# Fitting a minibinder to SdhE

A phenylalanine sits among the charged side chains of a helix on the target, the FAD assembly factor SdhE from Alphaproteobacteria. An 87-residue minibinder faces this site with its helices 2 and 4.

Target sequence: MDVRRKKLLFQSEHCGIRENDFLLGRFAERRLSSLSDEQLDRYELLLKESDNDIYNWVTGRVPVPERHDHDVMAALISFAKEF

Starting binder: SVLEELLEALRNGRELEARHIILRDVLRRDPSGGSREFEREIREAARRGEMSEEEAERFLRFIREIREWLERKEREEREAARRAAAQ

The predicted pose of the binder on its target:
């Protein structure tokens, strides 16, 4: 895993609320290596949003805003549904 | 109860809400005792037919994954604190 992906993995695991550390940290662990550079750009922008907003979007409590309505968000939501 | 909220979400097909309920509950509970009680309630609900065996198995696996993740993160934090103190 390259330096960019390692940094994003660390960020995903240290979001600021434990719910996001779990959800995003596990997603990053399993999926970051397979994301394209453009998908990483989208993911990086998503990580800049507030912890509560990210959580509410991923769990379906609040509709996803159009700026994040893309393949990476869909993959994250799908990952959150996997048991 | 948390179980009643979970069953209501399932009856209405709200999968992400069901997972939210489980995640928040497990994160609130003491790992030594609280999540095991919820696990028993899930098994009982499946025995009573209030959820399918497949649903119950998936939720029990999810609870186990959250618990294992919490234990790992706690271990990592203790190790990091020890390294910082040793410097």
């Amino acid at each position: 895993m390259d330096v960019r992906r390692k940094k994003l993995l660390f960020q995903s695991e240290h979001c600021g609320i434990r719910e996001n550390d779990f959800l995003l940290g596990r997603f990053a662990e399993r999926r970051l290596s397979s994301l394209s550079d453009e998908q990483l750009d989208r993911y990086e922008l998503l990580l800049k949003e507030s912890d509560n907003d990210i959580y509410n979007w991923v769990t379906g409590r609040v509709p996803v805003p159009e700026r994040h309505d893309h393949d990476v968000m869909a993959a994250l939501i799908s990952f959150a549904k996997e048991f | 109860s948390v179980l009643e909220e979970l069953l209501e979400a399932l009856r209405n097909g709200r999968e992400l809400e069901a997972r939210h309920i489980i995640l928040r509950d497990v994160l609130r509970r003491d790992p030594s005792g609280g999540s095991r009680e919820f696990e028993r309630e899930i098994r009982e609900a499946a025995r009573r037919g209030e959820m399918s065996e497949e649903e119950a198995e998936r939720f029990l696996r999810f609870i186990r994954e959250i618990r294992e993740w919490l234990e790992r993160k706690e271990r990592e934090e203790r190790e990091a604190a020890r390294r910082a103190a040793a410097q």

All structures and binding effects here come from computation, not measurement. Each variant is made from, and compared with, the best design so far, called the template. Substitutions are always in the binder.

## 1. L27W and W69L

Problem: L27 on helix 2 touches target R18 and E19, and W69 on helix 4 touches target D21, F22 and R26. What do L27W and W69L do together?

Solution: The variant ranks far worse and cannot be docked reliably. Crowding at 27 or lost coverage at 69 could be responsible.

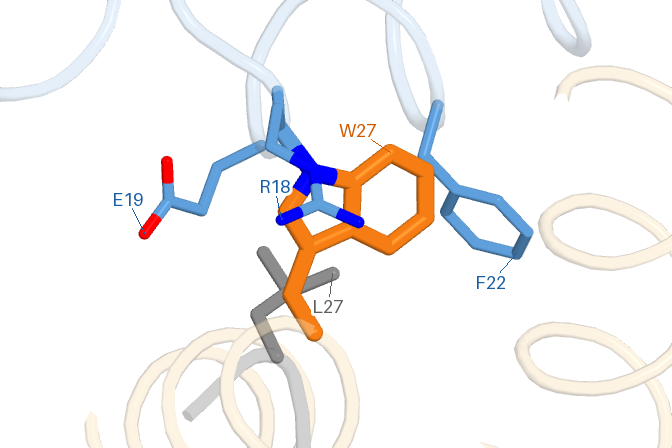
L27W near target R18, E19 and F22, with the old side chain gray, the new one orange and target residues blue. The close-ups each come from a single predicted structure, whose polar contacts are dashed; the text counts only contacts that most of the models share.

## 2. L27A

Problem: L27 also forms a backbone hydrogen bond with target R18. How does L27A fare?

Solution: It ranks better and becomes the template. Alanine loses that bond but still touches R18 and E19, while binder W69 gains target E13 and G25. A smaller side chain may let the helices settle more comfortably.

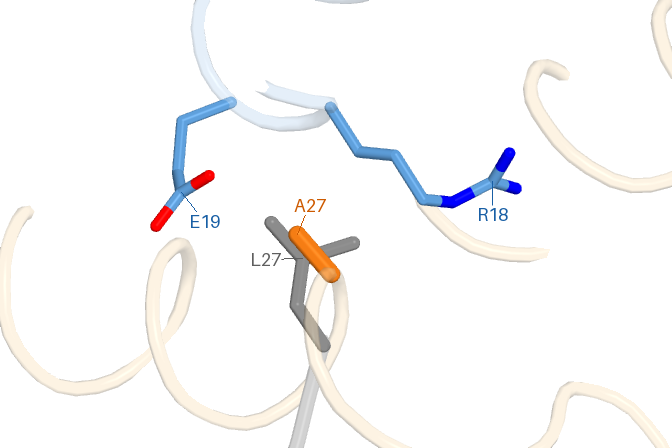
L27A beside target R18 and E19.

## 3. L23V

Problem: Binder L23, on helix 2, rests against target E19, F22 and L23. What follows from L23V?

Solution: It is expected to hurt badly. Valine falls short of target L23, and binder H20 loses its hydrogen bonds to target Y55 and R61, suggesting a shifted helix.

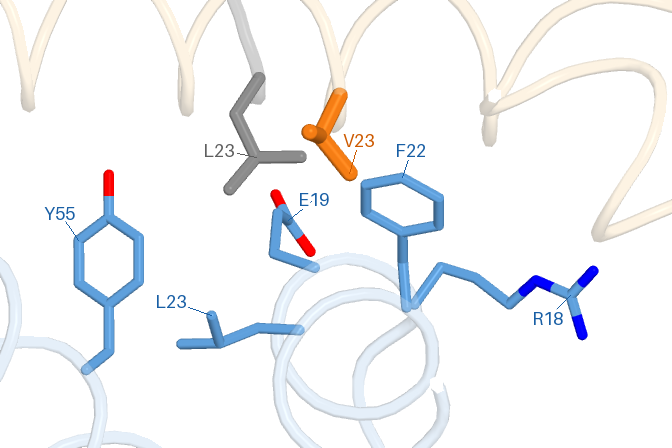
L23V among target R18, E19, F22, L23 and Y55.

## 4. L23E

Problem: What if L23E brings a charge to the same contacts?

Solution: The variant ranks far worse, with no dependable binding mode. Burying an acid between hydrophobic groups, beside target E19, is probably costly.

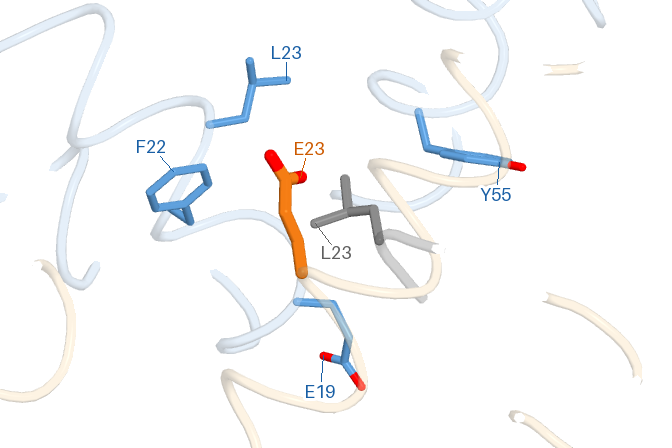
L23E with target E19, F22, L23 and Y55.

## 5. A27G and F62V

Problem: A27 touches target R18 and E19, while F62 on helix 4 meets target F22 and F83. What about A27G with F62V?

Solution: The pair ranks worse. Glycine only grazes R18, and valine keeps F83 but loses F22. Either loss of packing could explain it.

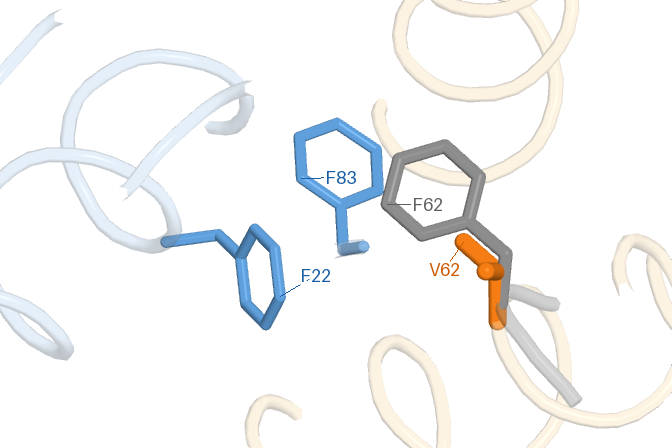
F62V near target F22 and F83.

## 6. I66L

Problem: I66 on helix 4 lies against target F22. How does its isomer compare in I66L?

Solution: The substitution is expected to hurt greatly. Leucine still touches F22, but binder E65 loses target F22 and F83, and binder W69 loses target E13. The different branching may displace helix 4.

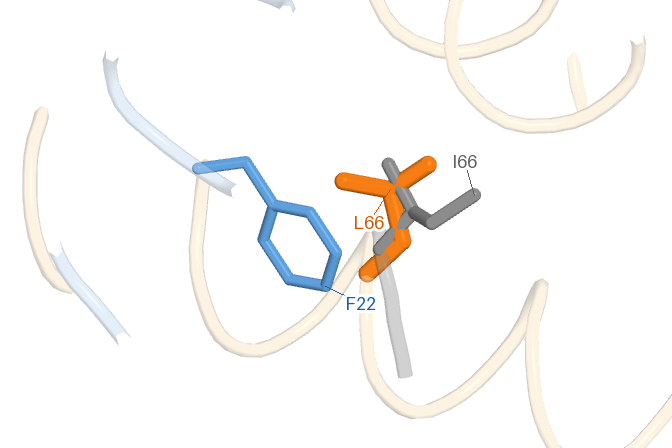
I66L beside target F22.

## 7. K73Y

Problem: K73 on helix 4 forms salt bridges with target E13 and E29. What does K73Y do?

Solution: It ranks far worse, and the complex becomes uncertain. Tyrosine lacks the positive charge these acids likely favor.

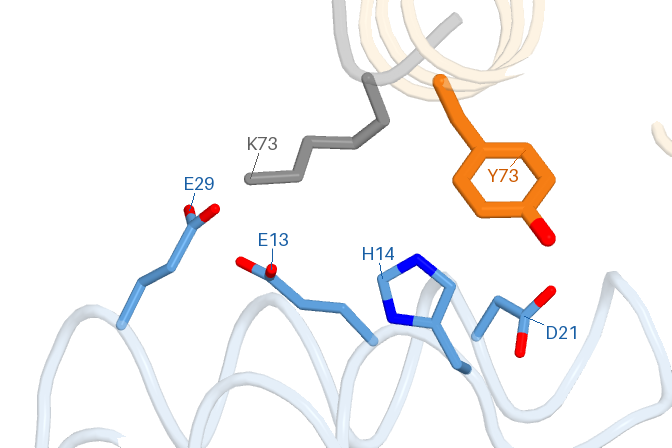
K73Y with target E13, H14, D21 and E29.

## 8. L23I

Problem: L23I keeps the size of the leucine contacting target E19, F22 and L23. How does it rank?

Solution: Far worse. Like valine, isoleucine misses target L23, and binder H20 loses its hydrogen bonds. Branching next to the backbone seems to fit poorly here.

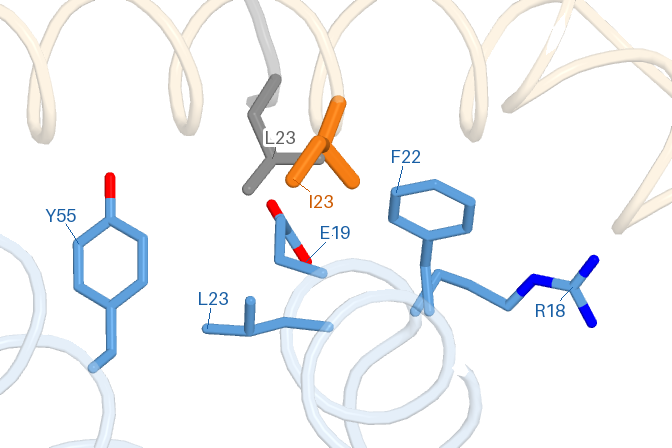
L23I among target R18, E19, F22, L23 and Y55.

## 9. R19P

Problem: R19 on helix 2 touches target F83 and hydrogen-bonds to its backbone. What comes of R19P?

Solution: It is expected to hurt severely, and no convincing complex emerges. Proline cannot donate that bond and probably distorts the helix.

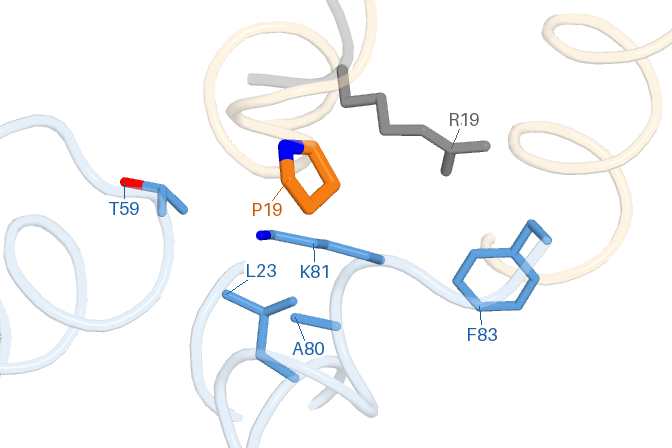
R19P, laid onto the template's pose, near target L23, T59, A80, K81 and F83.

## 10. L23R

Problem: Binder L23 touches target E19 as well as F22 and L23. What happens with L23R?

Solution: This variant ranks far worse and has no reliable placement. Any attraction to E19 apparently fails to repay putting a long, charged group into a hydrophobic patch.

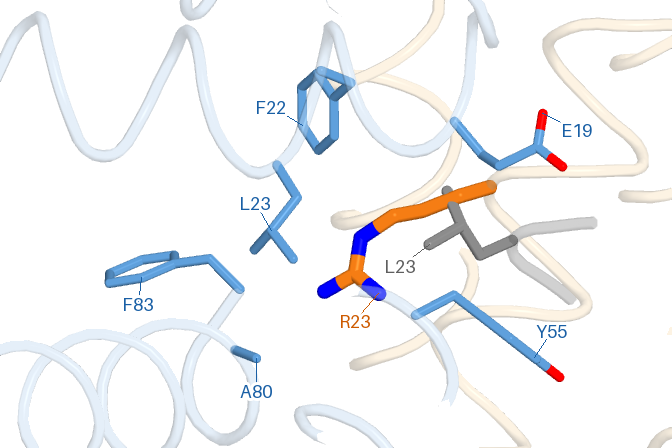
L23R with target E19, F22, L23, Y55, A80 and F83.

## 11. L70F

Problem: L70 on helix 4 touches only R18 of the target. What does L70F change?

Solution: It is expected to help and is carried forward. The ring keeps R18 and reaches target D21 and F22, probably filling space that leucine leaves open.

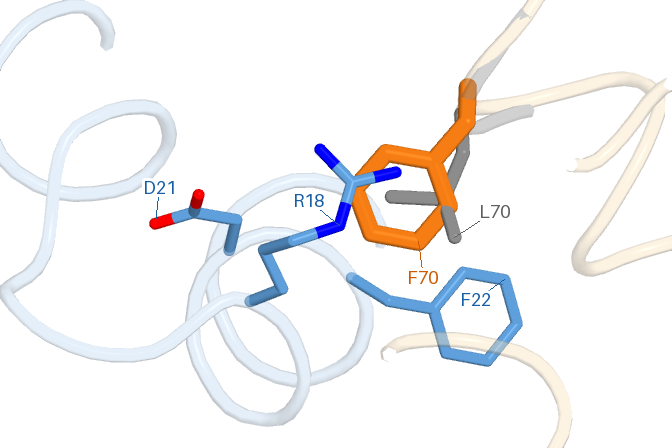
L70F beside target R18, D21 and F22.

## 12. E71V

Problem: E71 on helix 4 has no persistent target contact. What is the effect of E71V?

Solution: The variant ranks better and becomes the template. Valine makes no steady contact either, so the contacts leave this gain unexplained.

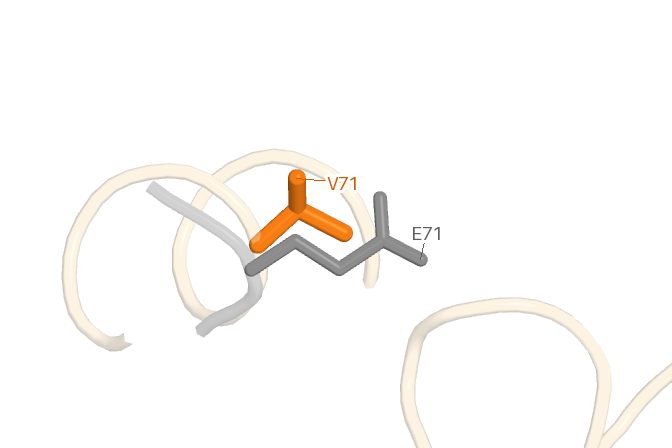
E71V, with no target residue close enough to draw.

## 13. W69K

Problem: W69 now covers target E13, D21, F22, G25, R26 and E29, hydrogen-bonding to E29. How does W69K fare?

Solution: It ranks far worse, without a credible docked structure. Despite the nearby acids, a thin, flexible lysine likely cannot replace a broad ring.

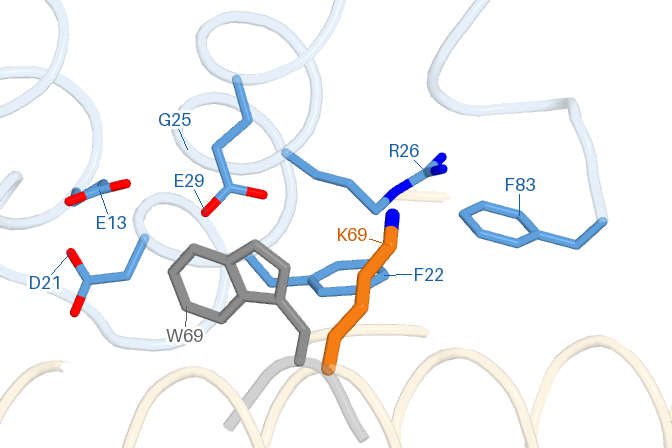
W69K, laid onto the template's pose, with target E13, D21, F22, G25, R26, E29 and F83.

## 14. W69F

Problem: What if W69F puts a smaller ring on that surface?

Solution: It ranks about the same, so tryptophan stays. Phenylalanine keeps every partner except target E29, suggesting that aromatic coverage matters more than the hydrogen bond.

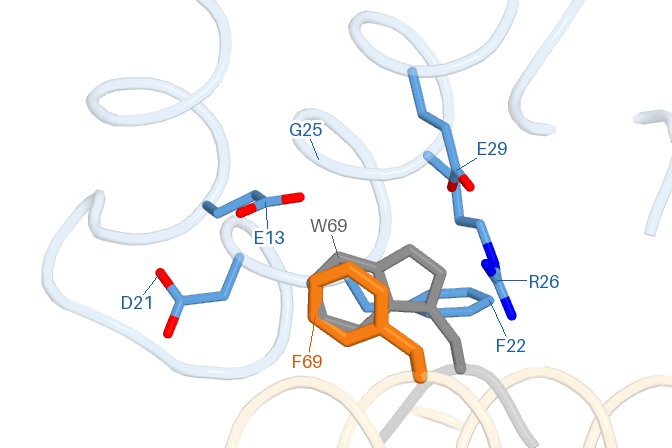
W69F against target E13, D21, F22, G25, R26 and E29.

## 15. R19Q and F62Y

Problem: R19 now hydrogen-bonds to the backbone of target A80 and touches K81 and F83, while F62 meets target F22 and F83. What do R19Q and F62Y do?

Solution: Together they are expected to help, and both are kept. Glutamine retains A80 and F83, binder L16 picks up K81, and tyrosine holds both phenylalanines. Less positive charge near K81 may contribute, but neither substitution can be credited alone.

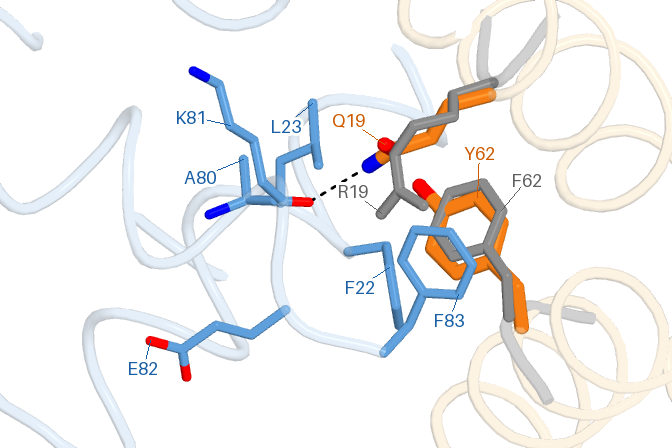
R19Q and F62Y with target F22, L23, A80, K81, E82 and F83.

## 16. F70L

Problem: F70 touches target R18, D21 and F22. How does the reversal F70L rank in this template?

Solution: It ranks worse. Leucine only brushes R18, supporting the idea that the ring's reach is useful.

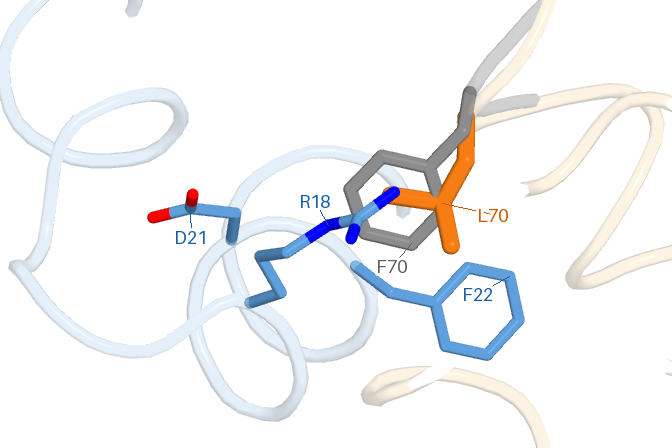
F70L near target R18, D21 and F22.

## 17. A27H

Problem: A27 touches target R18 and E19 and now has a backbone hydrogen bond with R18. What about A27H?

Solution: It is expected to hurt considerably. Histidine touches both and hydrogen-bonds to R18, but binder R28 loses its salt bridge to E19, and binder W69 loses target R26. The added bulk probably disturbs the fit.

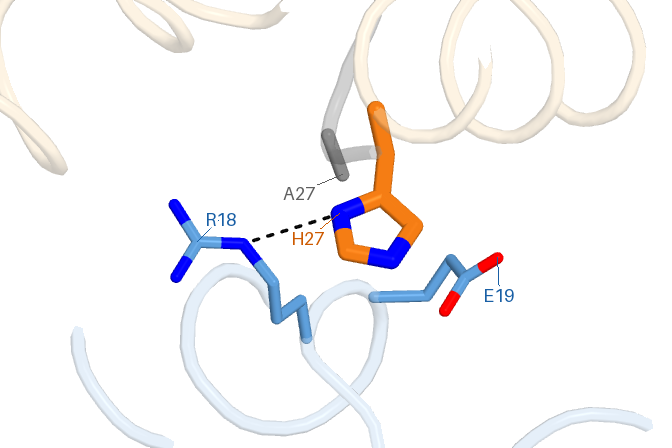
A27H beside target R18 and E19.

## 18. E74D

Problem: E74 on helix 4 forms a salt bridge with target R18. What does the shorter acid of E74D do?

Solution: The ranking barely moves, and E74 stays. Aspartate has no lasting target contact, so this bridge seems to add little.

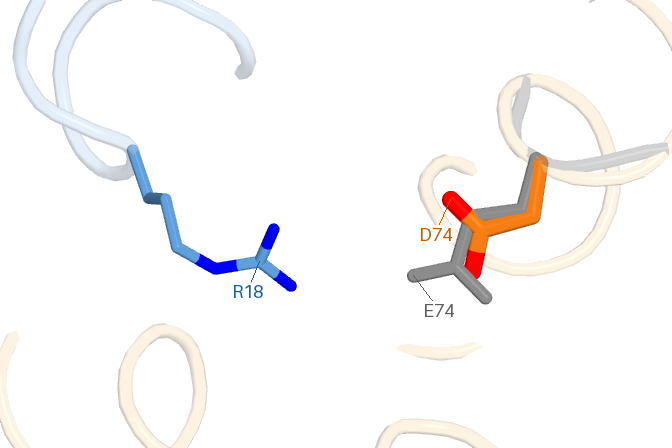
E74D near target R18.

## 19. I21V and R24H

Problem: On helix 2, I21 makes no steady target contact, and R24 grazes target E19 and Y55. How do I21V and R24H fare?

Solution: The pair ranks about level with the template and is not kept. Valine stays clear of the target, and histidine hydrogen-bonds to E19, with no evident net gain.

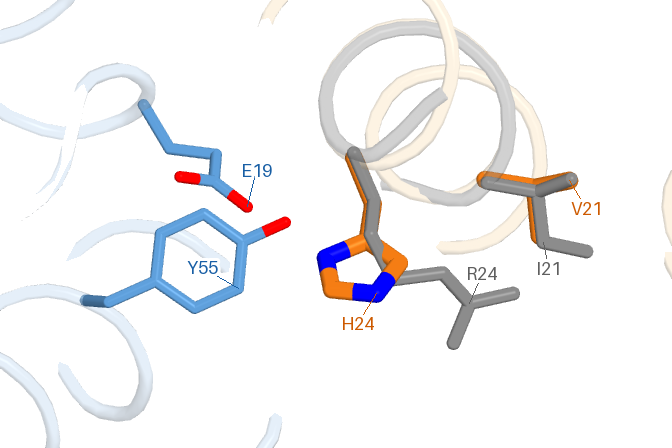
R24H and I21V with target E19 and Y55.

## What SdhE wants from a binder

The best design carries R19Q, L27A, F62Y, L70F and E71V. It ranks far better than the start, with a confidently predicted interface.

Final binder: SVLEELLEALRNGRELEAQHIILRDVARRDPSGGSREFEREIREAARRGEMSEEEAERFLRYIREIREWFVRKEREEREAARRAAAQ

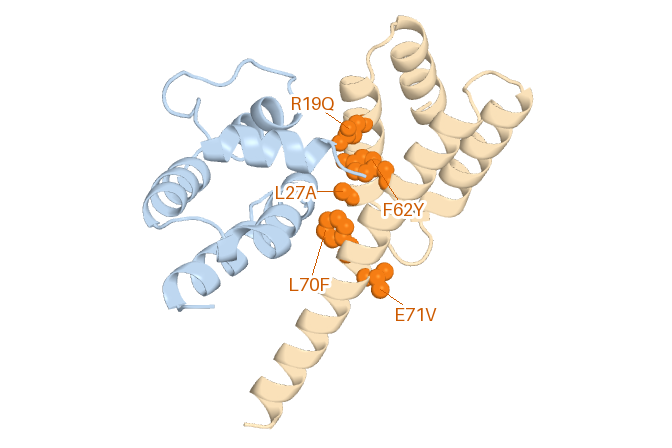
The final complex, with the target pale blue, the binder pale orange and the changed side chains as orange spheres.

The predictions favor close packing around target F22. On the binder, that means leucine at 23, isoleucine at 66, and aromatic rings at 69 and 70, with either tryptophan or phenylalanine serving at 69. A ring at 62 also spans target F22 and F83, though it is never tested alone. Position 27 does best with alanine against target R18 and E19.

Polar contacts surround this core. The models favor lysine at 73 for target E13 and E29, and a pose that preserves binder H20's hydrogen bonds to target Y55 and R61. Glutamine at 19, paired with tyrosine at 62, suits the target's C-terminal end. The salt bridge from binder E74 appears dispensable.

The predictions argue against charge or branching near the backbone at 23, bulk at 27, proline at 19, lysine at 69 and tyrosine at 73. Even swapping leucine and isoleucine at 23 or 66 is expected to hurt badly, so shape matters here as well as hydrophobicity.